# Swapping side chains on a minibinder for ribonuclease VapC

The target was ribonuclease VapC from the PVC group, possibly one domain of the full protein.

Target sequence: MTASGVSLVDANVWLALAVGTHFHHAPARSWFDGQLDGSCAFCRITQLALLRHLTNSKVMGSSDVQSQGQAWQTYENIRADPRVVYLDEPIGLTPVFKLLTHSSSPAHKQWTDAYLAAFAECLSLEVVTFDTGFKASPGQHVRLLTPNP

Starting design: MLSEEERKKIIRKQFMKAYKAMKKFYFWFMDMFEEEDESGDSDKEEEEKLSKQYHEMNRKYLKELKKAQELLK

This is the structural model for those sequences.
Amino acid sequence: MTASGVSLVDANVWLALAVGTHFHHAPARSWFDGQLDGSCAFCRITQLALLRHLTNSKVMGSSDVQSQGQAWQTYENIRADPRVVYLDEPIGLTPVFKLLTHSSSPAHKQWTDAYLAAFAECLSLEVVTFDTGFKASPGQHVRLLTPNP
Amino acid sequence: MLSEEERKKIIRKQFMKAYKAMKKFYFWFMDMFEEEDESGDSDKEEEEKLSKQYHEMNRKYLKELKKAQELLK
């Protein structure tokens, strides 16, 4: 429920949507079915993450792992849906990103979440994720998806 | 004798416990593999064992989801 009506969708949601045997597939599908045209955004980082996951045999299993060509086709099939858009990195992201990443510890696993939080903040987007550990910026709207059996 | 609403509440609560456990394992598993192949320094036998464990747990979870959906109809 942002002013823009657009959600920045975390890669864990895209992967769940793309893979029918994924344990989150049903809630990803159910959420996506309710979305409006133009409301579900990729950015470069989530595009890259999806492609890497689809081509990773540990993530997919040896029988389901995709070639790079197949991964591109999977991505393009999702992008063909009128609900899905791609957003370029906003001007002004770096200062917001730096403000979110000044921990006194190395915190090497925070970078992607902080990037997505900064991206979403710059454009007033909701973040949609399955990850309860997503590190949102203060006041940022995060939609945490859960199954509805 | 439980009402239908009480029965469904118990089923949902039991399912949500299974879901939370699977979800915790999943994100731990994904953290291990999301960037580690880029380092190139990993124990391939242990990685394969963990991958098989994840996929077995995923399959078992989906069976439990189907059972819960049938019981909640």

The 73-residue binder presented two helices. On helix 1, Tyr19 and Tyr26 lay against the target's His22–His24 stretch, while Phe27 reached target Asn12, Phe130 and Asp131. On helix 2, Ser51 and His55 hydrogen-bonded to the target backbone around Lys58–Gly61. Both helices touched target Phe23 and Pro149.

The structures and every effect on binding came from a prediction model's assessment of the interface, not from measurement. Swaps always refer to binder residues.

## Trial 1

The pair p.Lys23Met + p.Phe29Trp was strongly disfavored by the calculation. Binder Lys23 had hydrogen-bonded to the backbone of target Phe130. Methionine, with no side-chain donor, merely rested against target Phe23, His24 and Phe130. Trp29 kept contact with target Lys58 and added Val59, so the lost bond was a plausible, though unproven, cause.

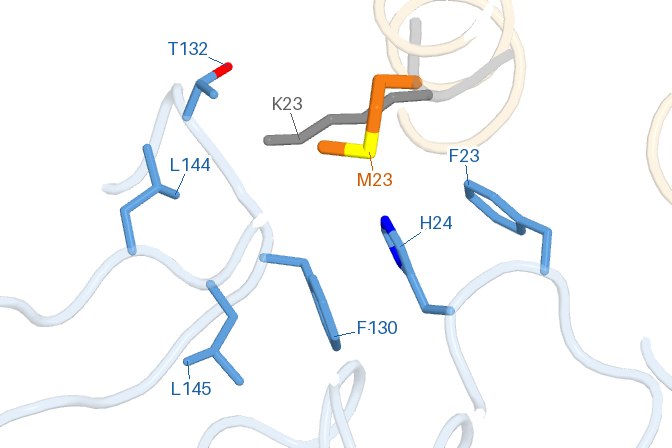
The p.Lys23Met swap near target Phe23, His24 and Phe130, with the old side chain gray, the new one orange and target residues blue. The close-ups each come from a single predicted structure, whose polar contacts are dashed; the text goes by what most predictions agree on, which may be fewer bonds.

## Trial 2

With p.Phe29Val + p.Ser51Asn, predicted binding was greatly reduced. The short valine lost the contact that binder Phe29 had made with target Lys58. Asn51 kept serine's hydrogen bond to that lysine's backbone and added one to target Ser57, which made the missing ring the likelier culprit.

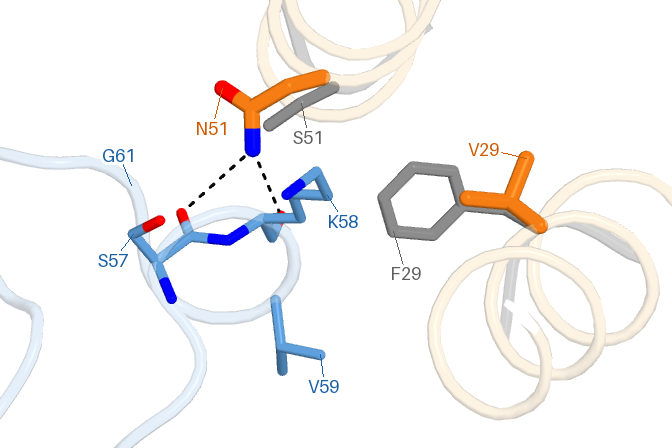
The p.Phe29Val and p.Ser51Asn swaps beside target Ser57, Lys58 and Val59.

## Trial 3

The design carrying p.Phe29Leu + p.Tyr54Trp came out far behind in the prediction. Leucine also failed to hold target Lys58. Trp54 pressed against target Phe23, which tyrosine had only grazed, while binder Tyr26 lost that contact, perhaps through crowding. Binder Phe15 also left target Pro147 and Pro149.

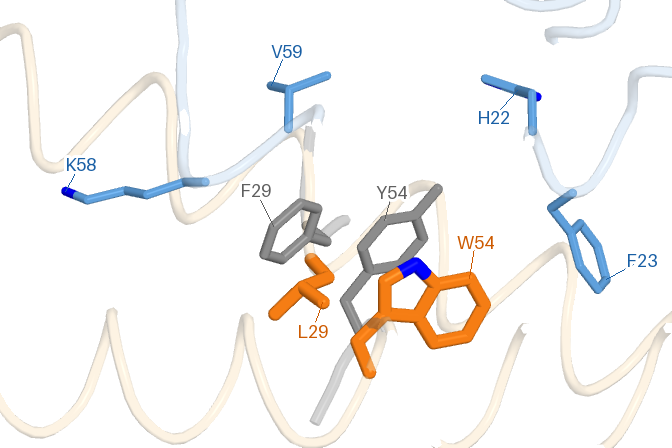
The p.Phe29Leu and p.Tyr54Trp swaps with target Phe23, Lys58 and Val59.

## Trial 4

Together, p.Glu36Ala + p.Leu65Arg were predicted to strengthen binding, and this design became the running best. The contacts did not explain why. Binder position 36 had no lasting partner before or after, and Arg65 traded leucine's contact with target Pro149 for a brush with target Ala26 and Asn148.

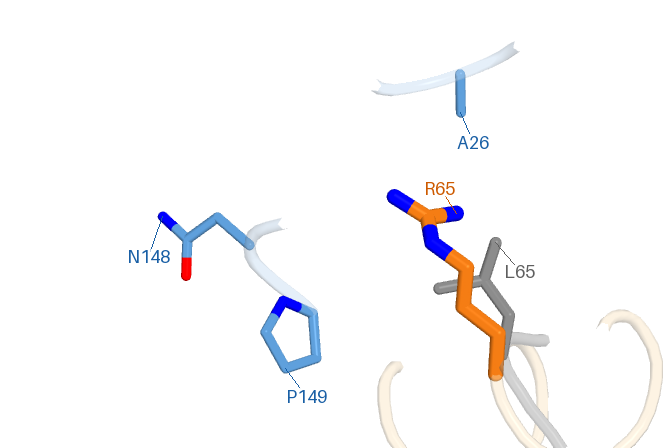
The p.Leu65Arg swap near target Ala26, Asn148 and Pro149.

## Trial 5

Predicted binding was improved by p.Lys23Asn + p.Lys44Pro, and both were carried forward. Asn23 kept the hydrogen bond to the backbone of target Phe130 and added one to target His24, which binder Tyr26 and Phe27 now also touched. A short amide that can both donate and accept hydrogen bonds may suit this spot. Pro44 stayed off the interface, although it could have helped by stiffening the start of helix 2.

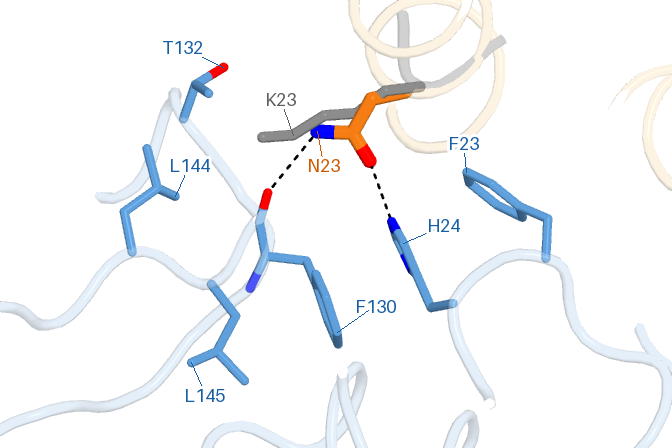
The p.Lys23Asn swap beside target His24 and Phe130.

## Trial 6

After p.Arg12Glu + p.Met30Leu, predicted binding was essentially unchanged, so the running best stayed. Binder Arg12 had leaned on target Pro149, which glutamate only skimmed. Leu30 kept methionine's contact with target Val59 but lost His53. Neither loss appeared to matter much.

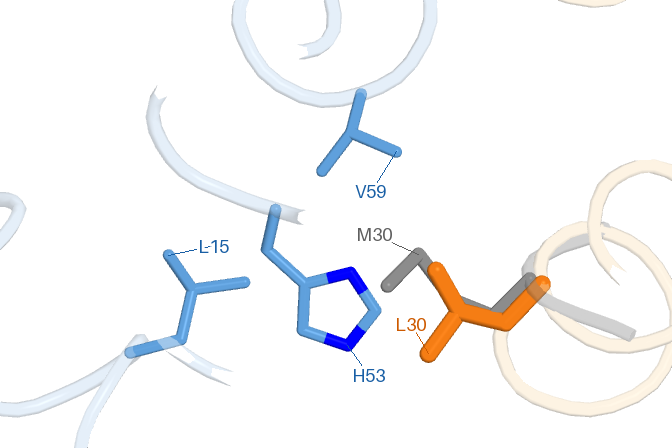
The p.Met30Leu swap with target Leu15, His53 and Val59.

## Trial 7

The calculation showed no real preference for p.Met30Leu + p.Tyr54Leu over the running best. Leu30 again touched target Val59 without His53, and Leu54, like the tyrosine before it, remained at the fringe. Binder position 30 thus seemed to accept either hydrophobic side chain.

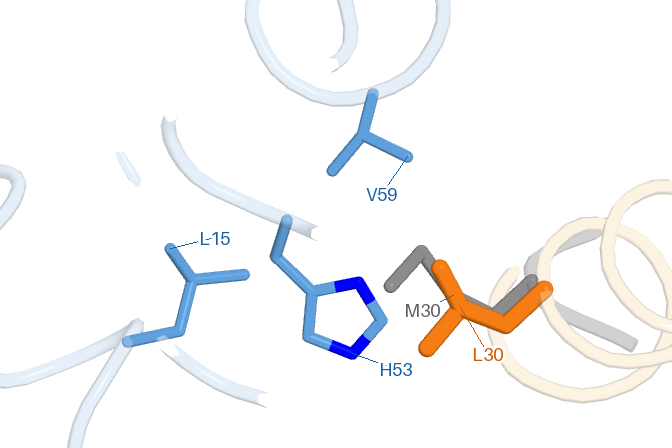
The p.Met30Leu swap near target His53 and Val59.

## Trial 8

The combination p.Phe15Ile + p.Tyr26His came out about level in the prediction and was not kept. Ile15 lost the ring's contacts with target Pro147 and Pro149. His26 held target Phe23 but gave up His24 and His22, hydrogen bond included. New contacts may have compensated: binder Tyr19 reached target Thr146, and binder Phe29 and Glu47 met target Lys58.

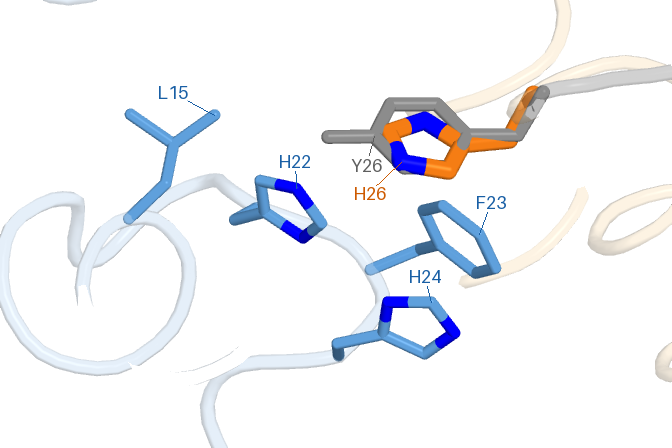
The p.Tyr26His swap beside target His22, Phe23 and His24.

## Trial 9

Introducing p.Phe27His + p.Asn58Phe was predicted to diminish binding sharply. The smaller, more polar His27 kept target Asn12, Phe130 and Asp131 but lost His24. Binder Phe58 still touched target Phe23, yet could not reproduce asparagine's hydrogen bonds to the backbone of target Thr21 and Phe23. Either loss could have been costly.

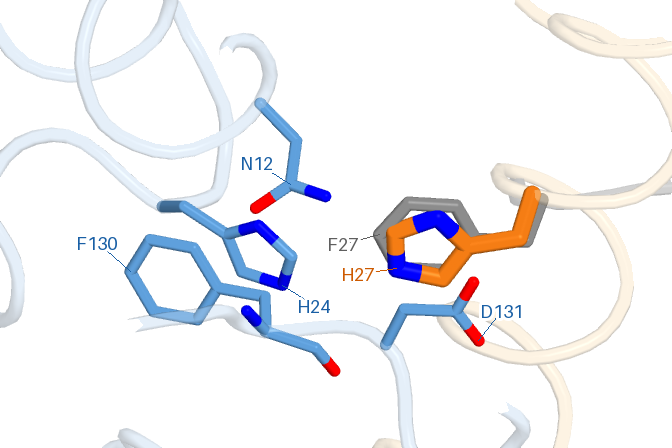
The p.Phe27His swap among target Asn12, His24, Phe130 and Asp131.

## Trial 10

The calculation heavily disfavored p.Tyr19Phe + p.Glu48Gln. Without its hydroxyl, binder residue 19 lost the hydrogen bond to target His24. It also left target Phe23, while keeping Pro147 and gaining Thr146. Binder Tyr26 and Phe27 lost His24 too. Position 48 only grazed target Lys58 in either form, so the hydroxyl looked the more important change, though a charge was removed as well.

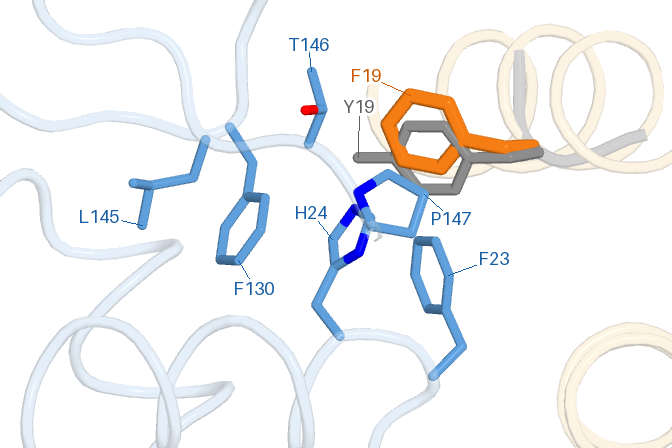
The p.Tyr19Phe swap with target Phe23, His24, Thr146 and Pro147.

## Trial 11

With p.Glu47Asp + p.Leu62Tyr, the design came out behind in the prediction. Asp47 formed a salt bridge with target Lys58, which glutamate had hardly reached, but binder Ser51 lost both its contact and its backbone hydrogen bond there. Tyr62 simply took over leucine's contact with target Phe23. The salt bridge may have come at the expense of a more useful interaction.

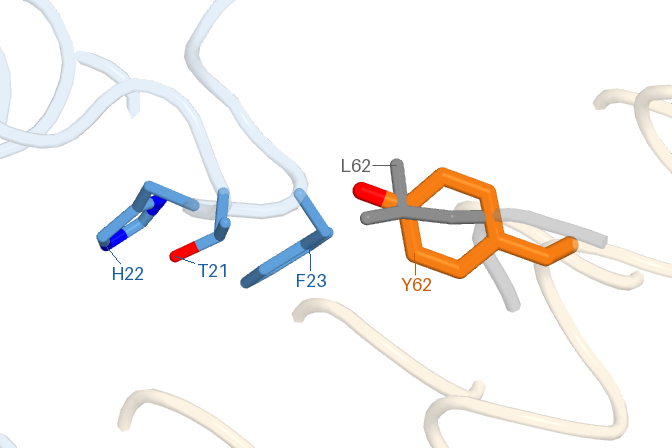
The p.Leu62Tyr swap near target Thr21, His22 and Phe23.

## Trial 12

The swaps p.Asn23Tyr + p.Arg65Tyr left predicted binding much the same and were not kept. Tyr23 preserved the hydrogen bond to the backbone of target Phe130 and exchanged the one to His24 for bonds to Thr132. Tyr65 settled against target Ala26, Pro147 and Pro149, where arginine had done little. Binder Tyr26 and Phe27 lost target His24, so gains and losses may have canceled.

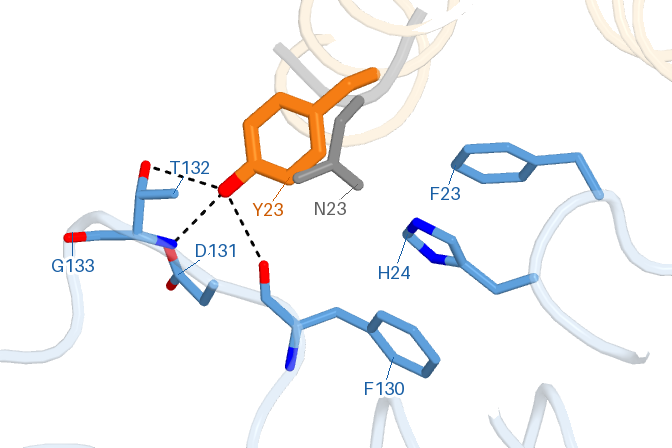
The p.Asn23Tyr swap beside target His24, Phe130 and Thr132.

## Trial 13

The pair p.Phe33Leu + p.Tyr61Phe was favored by the calculation and gave a new running best. Each residue kept its partner: target Lys58 for Leu33, and target Phe23 for Phe61. Elsewhere, binder Phe15 gained target Asn148, Tyr19 gained Thr146 and Glu47 gained Lys58, while binder His55 loosened its hold on target Lys58 and Gly61. The slimmer side chains may have let the helices settle differently.

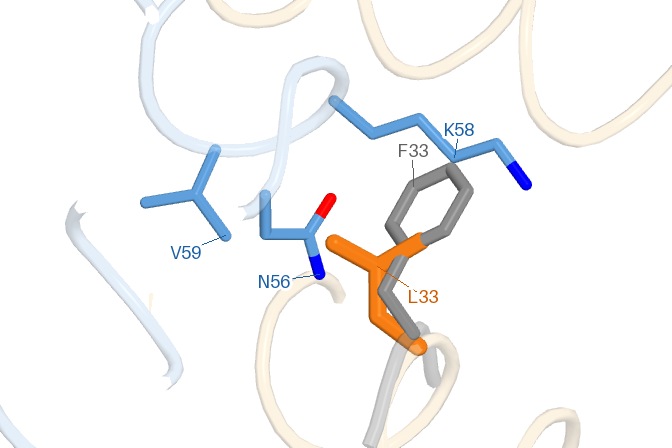
The p.Phe33Leu swap with target Asn56, Lys58 and Val59.

## Trial 14

Predicted binding was reduced by p.Phe27Tyr + p.Leu33Tyr. Tyr27 added a hydrogen bond to the backbone of target Asp131 but, like histidine earlier, lost target His24. Tyr33 still touched target Lys58, whereas binder Glu47 no longer did. A more polar ring at 27 or renewed bulk at 33 could have been responsible.

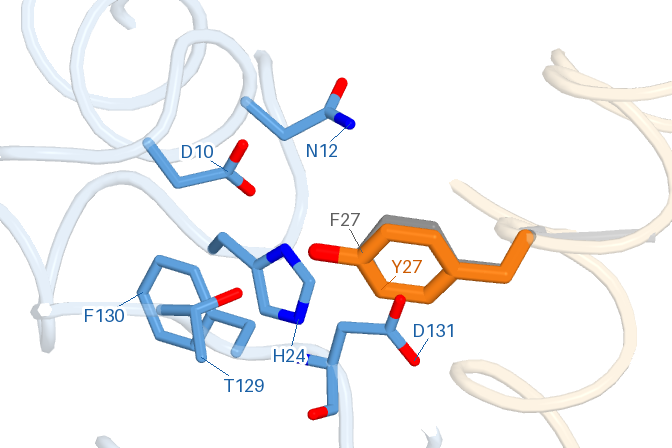
The p.Phe27Tyr swap among target Asn12, His24, Phe130 and Asp131.

## Trial 15

For p.His55Asn + p.Arg65Tyr, the prediction showed little difference, and the running best remained. Asn55 lost histidine's hydrogen bonds to the backbone of target Val59 and Gly61, along with its Met60 contact. Binder Arg65 had by now bonded to the backbone of target Asn148. Tyrosine gave that up but spread across target Ala26, Pro27, Pro147 and Pro149, possibly offsetting the losses.

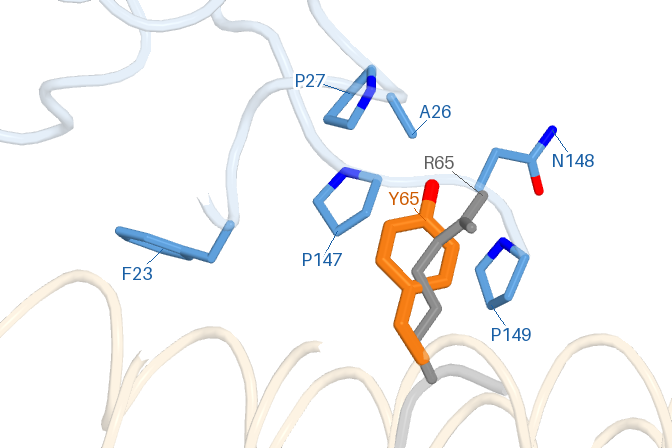
The p.Arg65Tyr swap near target Ala26, Pro27, Pro147 and Pro149.

## Trial 16

Predicted binding held roughly steady with p.Ala18Leu + p.Phe61Tyr, and neither swap was retained. Binder position 18 stayed clear of the target, and the restored Tyr61 touched target Phe23 as phenylalanine had. This hinted that trial 13 owed more to Leu33, although the accompanying swap prevented a clean test.

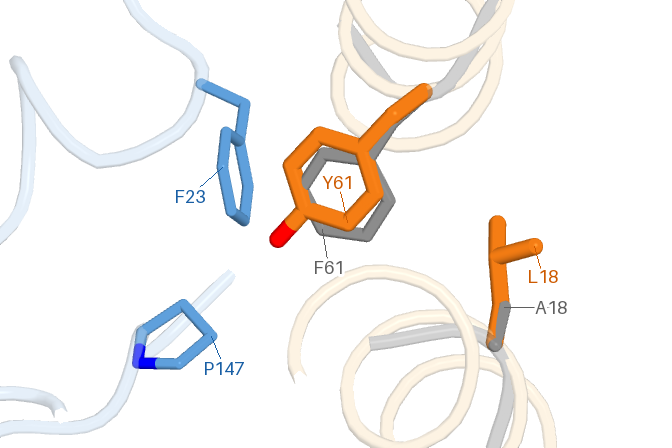
The p.Ala18Leu and p.Phe61Tyr swaps with target Phe23 and Pro147.

## Trial 17

The combination p.Phe15Leu + p.Tyr19Gln was predicted to weaken binding severely. Leu15 kept target Pro149 but lost Pro147 and Asn148. Gln19 retained only target Pro147, losing Phe23, Thr146 and His24, including the hydrogen bond. Since a design with Ile15 had held level and one with Phe19 had fallen far behind, removing Tyr19 was the likelier cause.

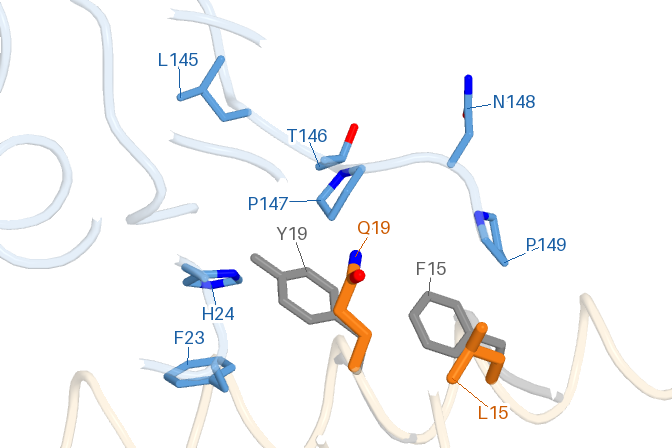
The p.Phe15Leu and p.Tyr19Gln swaps beside target His24, Pro147 and Pro149.

## The resulting design

The overall best came from trial 13 and carried p.Lys23Asn + p.Phe33Leu + p.Glu36Ala + p.Lys44Pro + p.Tyr61Phe + p.Leu65Arg. It came out far ahead of the start in the prediction, with a confidently modeled interface.

Final design: MLSEEERKKIIRKQFMKAYKAMNKFYFWFMDMLEEADESGDSDPEEEEKLSKQYHEMNRKFLKERKKAQELLK

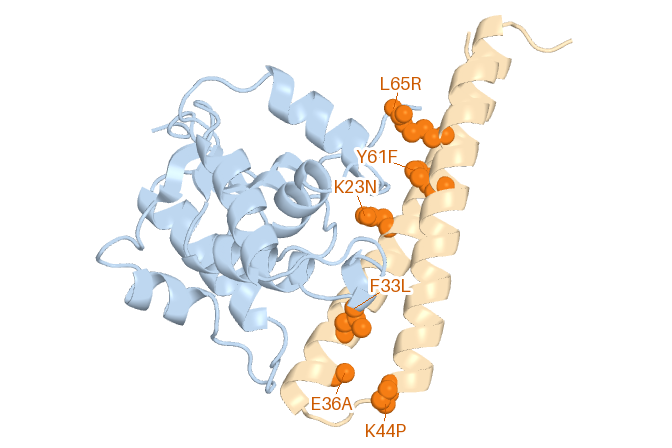
The final complex, with the target pale blue, the binder pale orange and side chains that differ from the start as orange spheres.

## What this target wants from a binder

Because swaps came in pairs, preferences at single positions were inferences. Around target His24 and Phe130, the predictions favored binder Tyr19 with its hydroxyl, a nonpolar Phe27, and a hydrogen-bond donor at position 23, where asparagine and tyrosine both served.

Target Phe23 was surrounded by binder Tyr19, Met22, Tyr26, Tyr54, Phe61 and Leu62, with binder Asn58 bonding to its backbone. Near target Lys58 and Val59, the predictions favored leucine at binder position 33, methionine or leucine at 30, and keeping Ser51 and Phe29, although Phe29's contact came and went. Binder positions 15 and 65, facing the target's proline-containing tail, seemed more forgiving.

The predictions argued against replacing Tyr19 or Phe29, putting a polar ring at 27, or losing the backbone hydrogen bonds made by binder positions 23, 51 and 58. An extra salt bridge or hydrogen bond did not by itself ensure better predicted binding.